The target is the DNA-binding transcriptional regulator YiaG from Rhizobiaceae.

Target sequence: MTHEPTHSETIRTAMATLGLNQPRFADELGVDQGTVSKWINGKANPSGPVLKLIDRLLADHESQAMAEASE

Starting antibody Fv, numbered sequentially along each chain: VH: QVQLVQSGAEVKKPGSSVKVSCKASGGTFRFPYVSWVRQAPGQGLEYLGEVKPYFGHANYNKKFKGRVTITADKSTSTAYMELSSLRSEDTAVYYCARFYNSERDGGTALDYWGQGTMVTVSS VL: DVVMTQSPLSLPVTLGQPASISCRSSQSLLDFDGDTDLNWFQQRPGQSPRRLIYKASNRASGVPDRFSGSGSGTDFTLKISRVEAEDVGVYYCMQDVHIPSTFGQGTKLEIK

All structures and binding effects here are computed, not measured.

## Step 1

Do heavy-chain R104W and light-chain D33H leave affinity intact? Yes, predicted affinity is about the same, and neither replacement is kept.

Trp104 rests against target Arg12 and Ala16, where arginine had no stable contact. His33 keeps the hydrogen bond to target Gln22 and meets Ile40, but loses bonds to Ser37 and Asn41. Gain and loss may cancel.

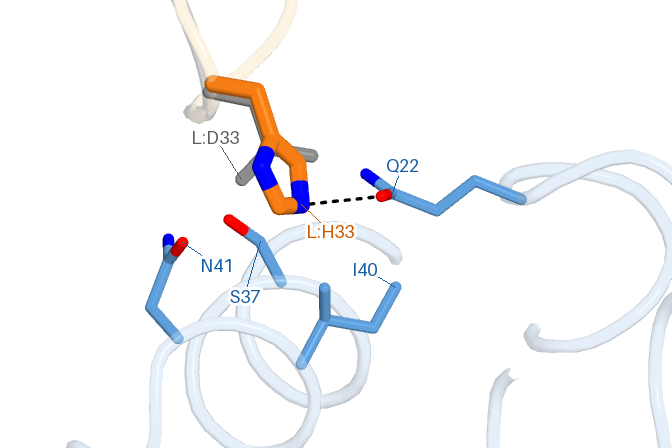
Light-chain D33H near target Gln22, Ser37 and Asn41, with the old side chain gray, the new orange and target residues blue. Dashes in these pictures mark polar contacts in a single prediction; the text goes by what most predictions agree on, which may be fewer bonds.

## Step 2

Are heavy-chain Y33Q and P53Q expected to increase affinity? No; little change is expected, and the working design stands.

Gln33 gives up tyrosine's packing against target Leu20 and Arg24. Gln53 reaches target Gln64, whereas proline only grazed Glu28, which may compensate.

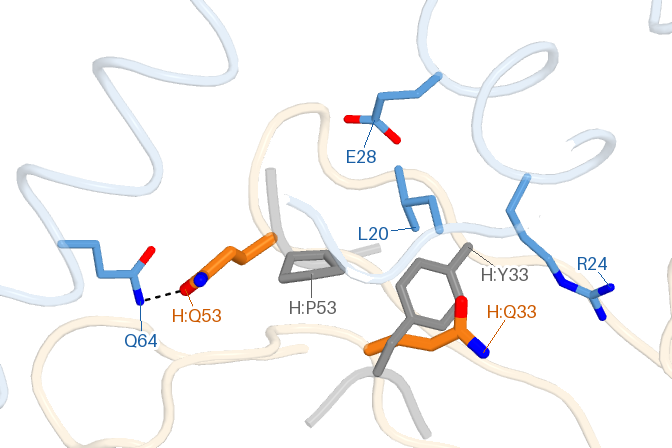
Heavy-chain Y33Q and P53Q with target Leu20, Arg24, Glu28 and Gln64.

## Step 3

What does heavy-chain Y54M do to target engagement? Essentially no change is predicted, so tyrosine stays.

Tyr54 lies against target Leu18, Leu57 and His61, hydrogen-bonding to the last. Methionine contacts target Leu57 and Asp60, suggesting that a long hydrophobic side chain can substitute for the ring.

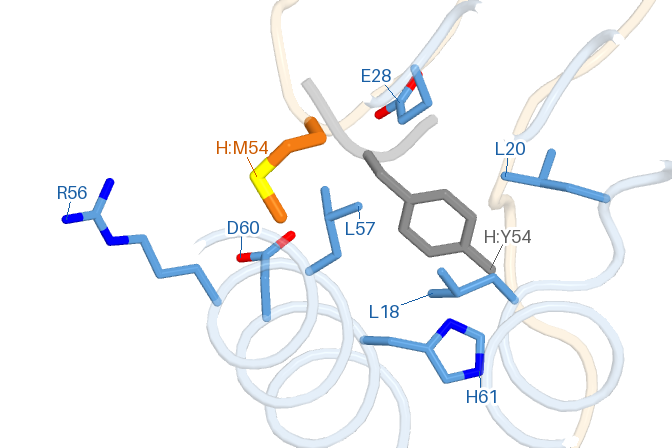
Heavy-chain Y54M with target Leu18, Leu57, Asp60 and His61.

## Step 4

Do heavy-chain F31Y and light-chain D31Y leave affinity unchanged? No, predicted affinity rises greatly, and both join the working design.

Light-chain Asp31 only brushed target Gln33, while tyrosine's broad ring covers Gln22, Pro23 and Gln33. Heavy-chain Tyr31 meets target Gln64 through packing and a backbone hydrogen bond, where phenylalanine had no lasting contact. Light-chain Phe32 and Asp33 also gain backbone bonds to target Ser37. The larger contact surface probably helps, though neither replacement can be credited alone.

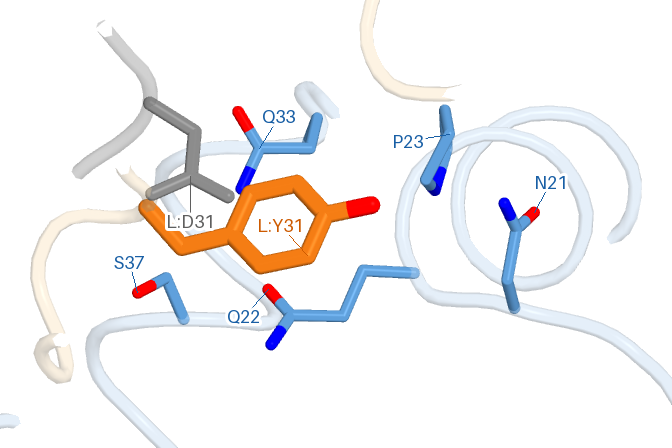
Light-chain D31Y with target Gln22, Pro23 and Gln33.

## Step 5

Is heavy-chain R30S expected to increase affinity? Yes, an increase is expected, and serine is carried forward.

Serine preserves arginine's contact with target Gln64 and adds a hydrogen bond to Glu68. Neighboring heavy-chain Tyr31 now reaches target Leu18, so the smaller residue may let this loop settle more snugly.

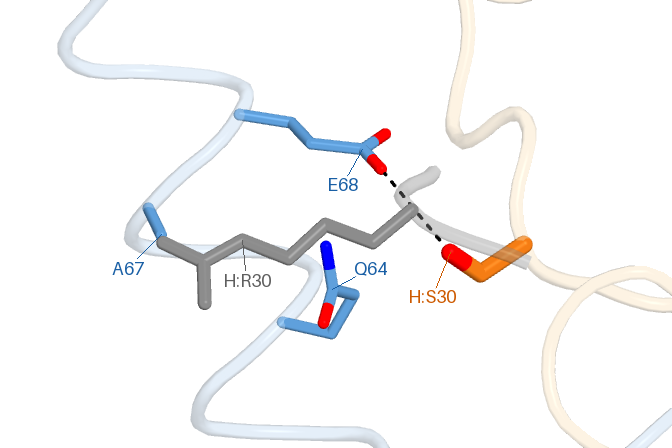
Heavy-chain R30S with target Gln64 and Glu68.

## Step 6

How do heavy-chain T28H and Y54V affect engagement? Weaker engagement is predicted, and both are dropped.

His28, like threonine, only skims target Glu68. Val54 loses tyrosine's packing and hydrogen bond with target Asp60. Valine may be too short to reach the helix that tyrosine and methionine both touch, although its effect is not isolated.

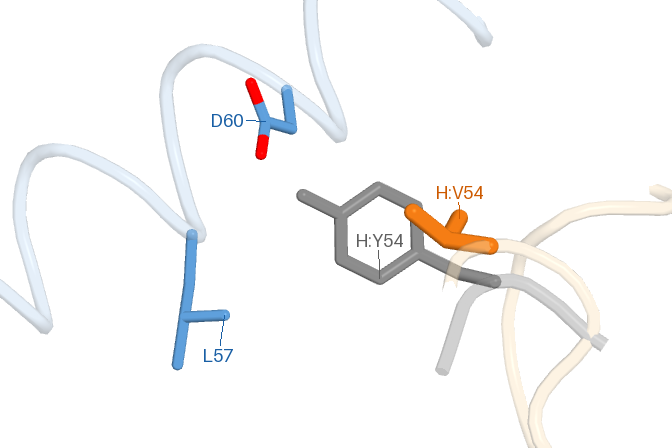
Heavy-chain Y54V with target Leu57 and Asp60.

## Step 7

Does heavy-chain S30N leave affinity intact? No, predicted affinity drops, so serine remains.

Asparagine retains neither the packing against target Gln64 nor the bond to Glu68. Polarity alone seems insufficient, and the amide may fit this loop less well than a small hydroxyl.

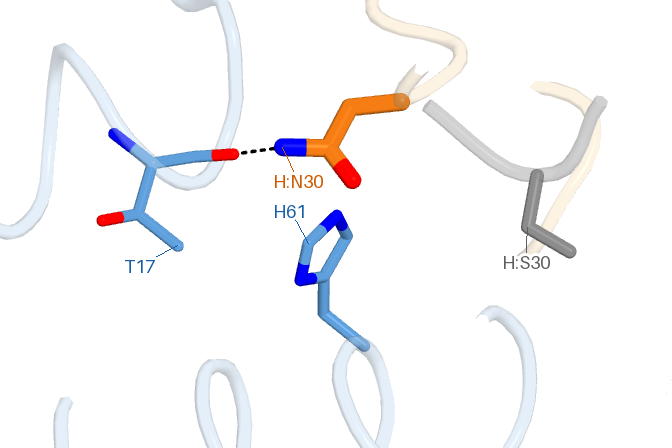
Heavy-chain S30N near target Thr17 and His61, with the old binder laid onto the new pose.

## Step 8

Should light-chain D33E and S101V increase affinity? No; a large decrease is expected, and neither is kept.

Glu33 keeps the charge but loses aspartate's hydrogen bonds to target Gln22 and Ser37, touching only Asn41. Val101 lacks the hydroxyl that bonded to target Arg24. Two polar sites are disrupted together, so their shares of the loss are unknown.

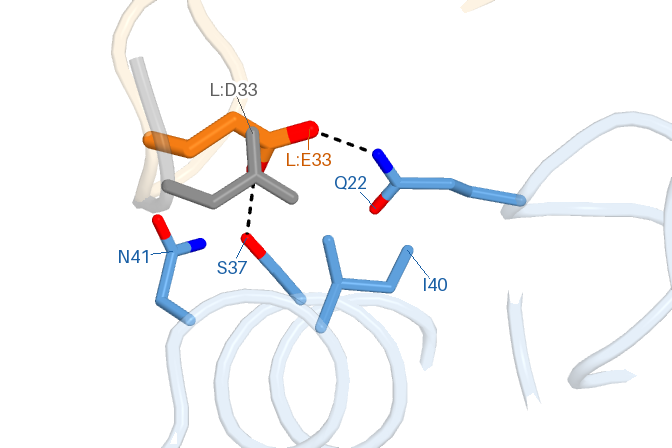
Light-chain D33E with target Gln22, Ser37, Ile40 and Asn41.

## Step 9

What is the consequence of heavy-chain D105L for engagement? It is predicted to weaken, so aspartate stays.

Neither residue contacts the target consistently. Heavy-chain Tyr31 loses its packing against target Gln64 while other contacts form, leaving the result without a clear explanation.

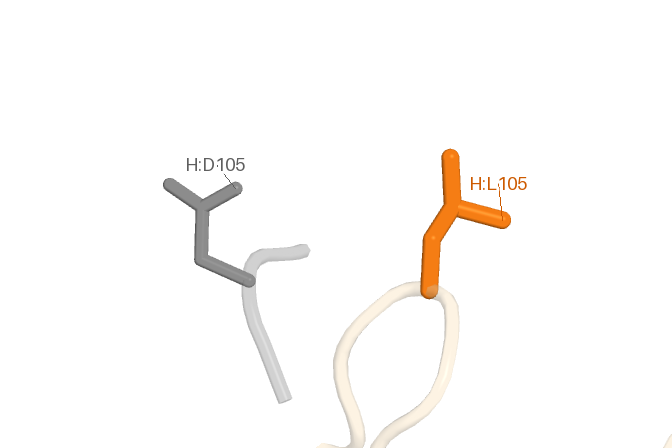
Heavy-chain D105L, with the old binder laid onto the new pose and no target residue close enough to draw.

## Step 10

Does heavy-chain Y33P leave affinity unchanged? No, predicted affinity actually increases, and proline enters the working design.

Proline still touches target Leu20 but surrenders tyrosine's packing and hydrogen bond with Arg24. The loop's contacts shift: heavy-chain Thr28 now lies against target His61, Gln64 and Ala65, while heavy-chain Phe29 and Ser30 lose their bonds to target Glu68. Proline's constrained backbone may favor a loop shape that suits this helix.

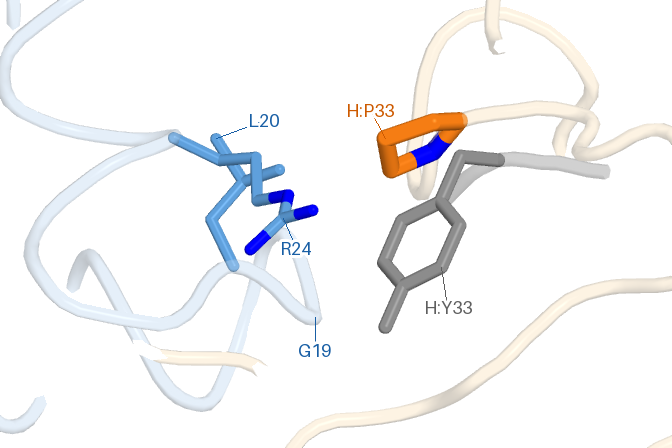
Heavy-chain Y33P with target Gly19, Leu20 and Arg24.

## Step 11

Is heavy-chain P32V expected to increase affinity? No; a decrease is expected, and proline is retained.

Valine presses against target Gly19, which proline only grazed. However, heavy-chain Tyr31 and His57 lose their hydrogen bonds to target Glu28, and the tyrosine shifts toward target Leu57 and His61. Pro32 may serve mainly to position its neighbors.

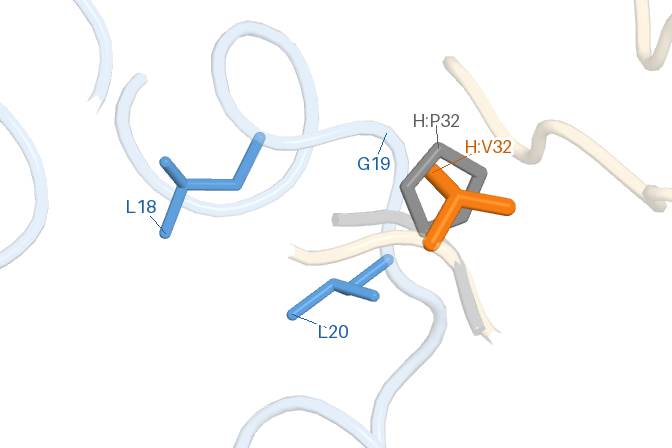
Heavy-chain P32V with target Leu18, Gly19 and Leu20.

## Step 12

What do heavy-chain G26D and light-chain Y31K do to engagement? They are predicted to weaken it and are set aside.

Position 26 stays marginal, near target Glu68. Lys31 reaches target Gln33 but loses tyrosine's contacts with Gln22 and Pro23. Losing the flat ring is the likelier cause, though the pair cannot be separated.

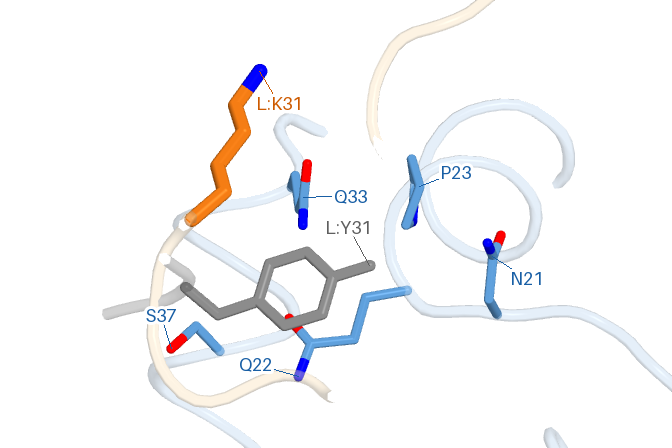
Light-chain Y31K with target Gln22, Pro23 and Gln33.

## Step 13

Does light-chain D96E leave affinity intact? Yes, predicted affinity holds, and the working design is unchanged.

Glutamate keeps the backbone hydrogen bonds to target Asn21 and Arg24 but loses the salt bridge to Arg24. That bridge appears dispensable, perhaps because heavy-chain Glu50 pairs with the same arginine.

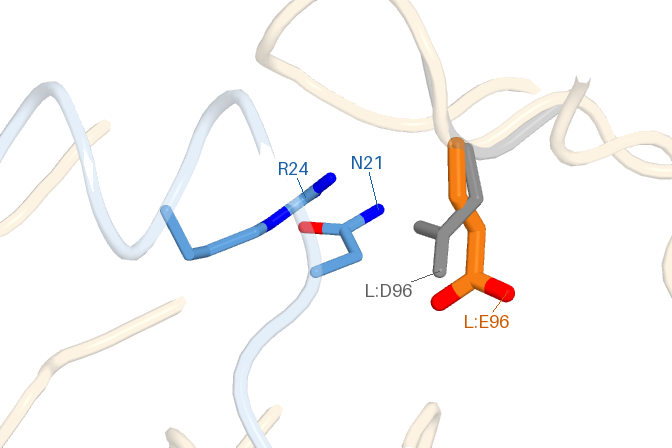
Light-chain D96E with target Asn21 and Arg24.

## Step 14

Should heavy-chain R104M increase affinity? No; no real change is expected, so arginine stays.

Both side chains lean on target Ala16. Contact with its methyl group presumably needs only a nonpolar stretch, which either residue supplies.

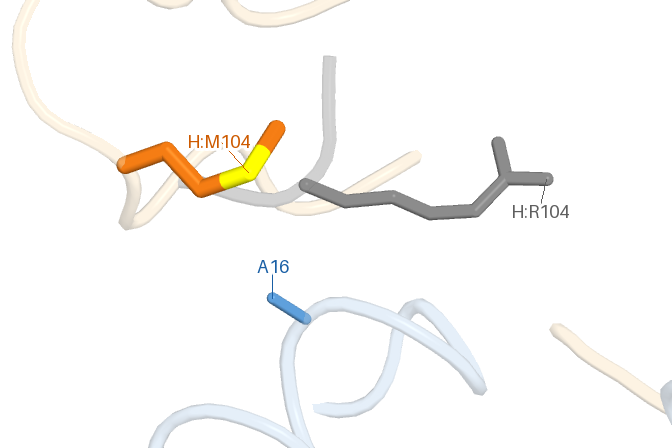
Heavy-chain R104M near target Ala16, with the old binder laid onto the new pose.

## Step 15

How does heavy-chain E50Q affect engagement? Far weaker engagement is predicted, and glutamate is kept.

Glu50 forms a salt bridge with target Arg24, and glutamine has a similar shape without the charge. The variant cannot be placed reliably on the target, so its contacts are unknown, but the result suggests that this charge anchors the interface.

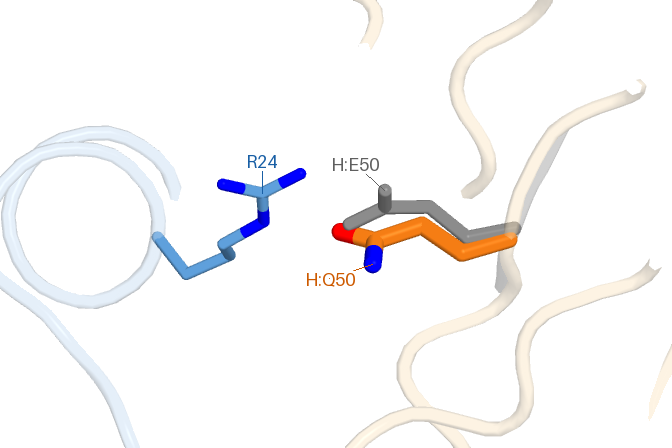
Heavy-chain E50Q near target Arg24, with the variant laid onto the earlier design's pose.

## Step 16

Does heavy-chain N101V leave affinity intact? Yes, predicted affinity is much the same, and the replacement is not adopted.

Asparagine only skirts target Met15, Gly19, Leu20 and Asn21, and valine makes no persistent contact. There seems to be little to lose here.

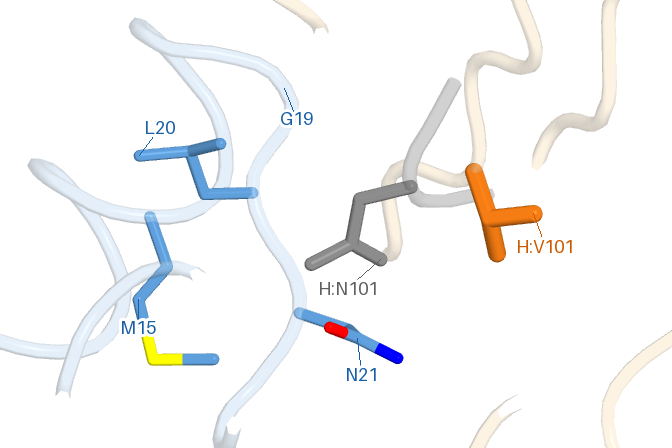
Heavy-chain N101V with target Met15, Gly19, Leu20 and Asn21.

## Step 17

Are heavy-chain P32S and light-chain D33N expected to increase affinity? No; a decrease is expected, and both are discarded.

Ser32 gains a backbone-to-backbone hydrogen bond with target Leu18, but heavy-chain Tyr31 loses its bond to target Glu28, as it did with Val32. Light-chain Asn33 still bonds to target Gln22 but no longer to Ser37. Either replacement could be responsible.

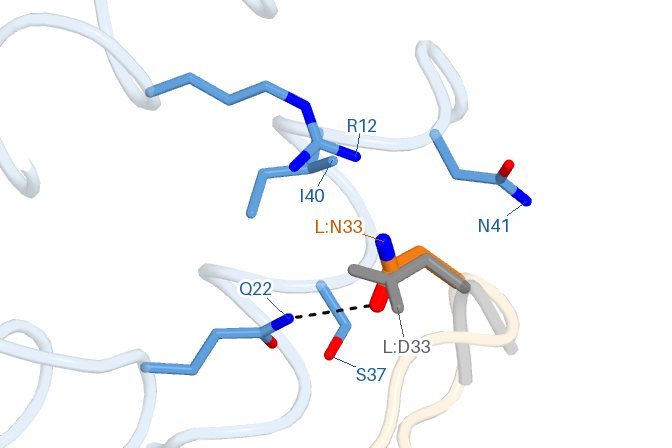
Light-chain D33N with target Gln22, Ser37, Ile40 and Asn41.

## What the predictions favor

The best design is that of step 10, with heavy-chain R30S, F31Y and Y33P and light-chain D31Y. It is predicted to bind far better than the start.

Its sequence: VH: QVQLVQSGAEVKKPGSSVKVSCKASGGTFSYPPVSWVRQAPGQGLEYLGEVKPYFGHANYNKKFKGRVTITADKSTSTAYMELSSLRSEDTAVYYCARFYNSERDGGTALDYWGQGTMVTVSS VL: DVVMTQSPLSLPVTLGQPASISCRSSQSLLYFDGDTDLNWFQQRPGQSPRRLIYKASNRASGVPDRFSGSGSGTDFTLKISRVEAEDVGVYYCMQDVHIPSTFGQGTKLEIK

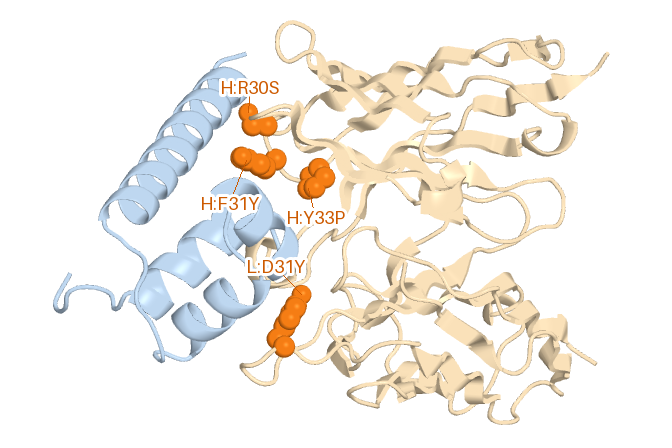
The final complex, with the target pale blue, the binder pale orange and side chains that differ from the start as orange spheres.

The predictions favor an acidic partner for target Arg24 at heavy-chain position 50. Light-chain Asp96 and Ser101 also engage that arginine, and heavy-chain Lys52 pairs with nearby target Asp27.

In the heavy chain, they favor a small serine at 30 beside target Gln64, and prolines at 32 and 33, with Tyr31 reaching target Leu18, Leu20 and Glu28. Position 54 suits an aromatic or long hydrophobic side chain against target Leu57 and Asp60, while 101 and 104 are tolerant.

In the light chain, they favor tyrosine at 31 over target Gln22, Pro23 and Gln33, and aspartate at 33 bonding to target Gln22 and Ser37, though both preferences rest on paired replacements.

The predictions argue against neutralizing heavy-chain Glu50, enlarging Ser30, replacing Pro32 or putting leucine at 105. Less directly, they disfavor valine at heavy-chain 54 and, in the light chain, lysine at 31 or the combination of glutamate at 33 and valine at 101.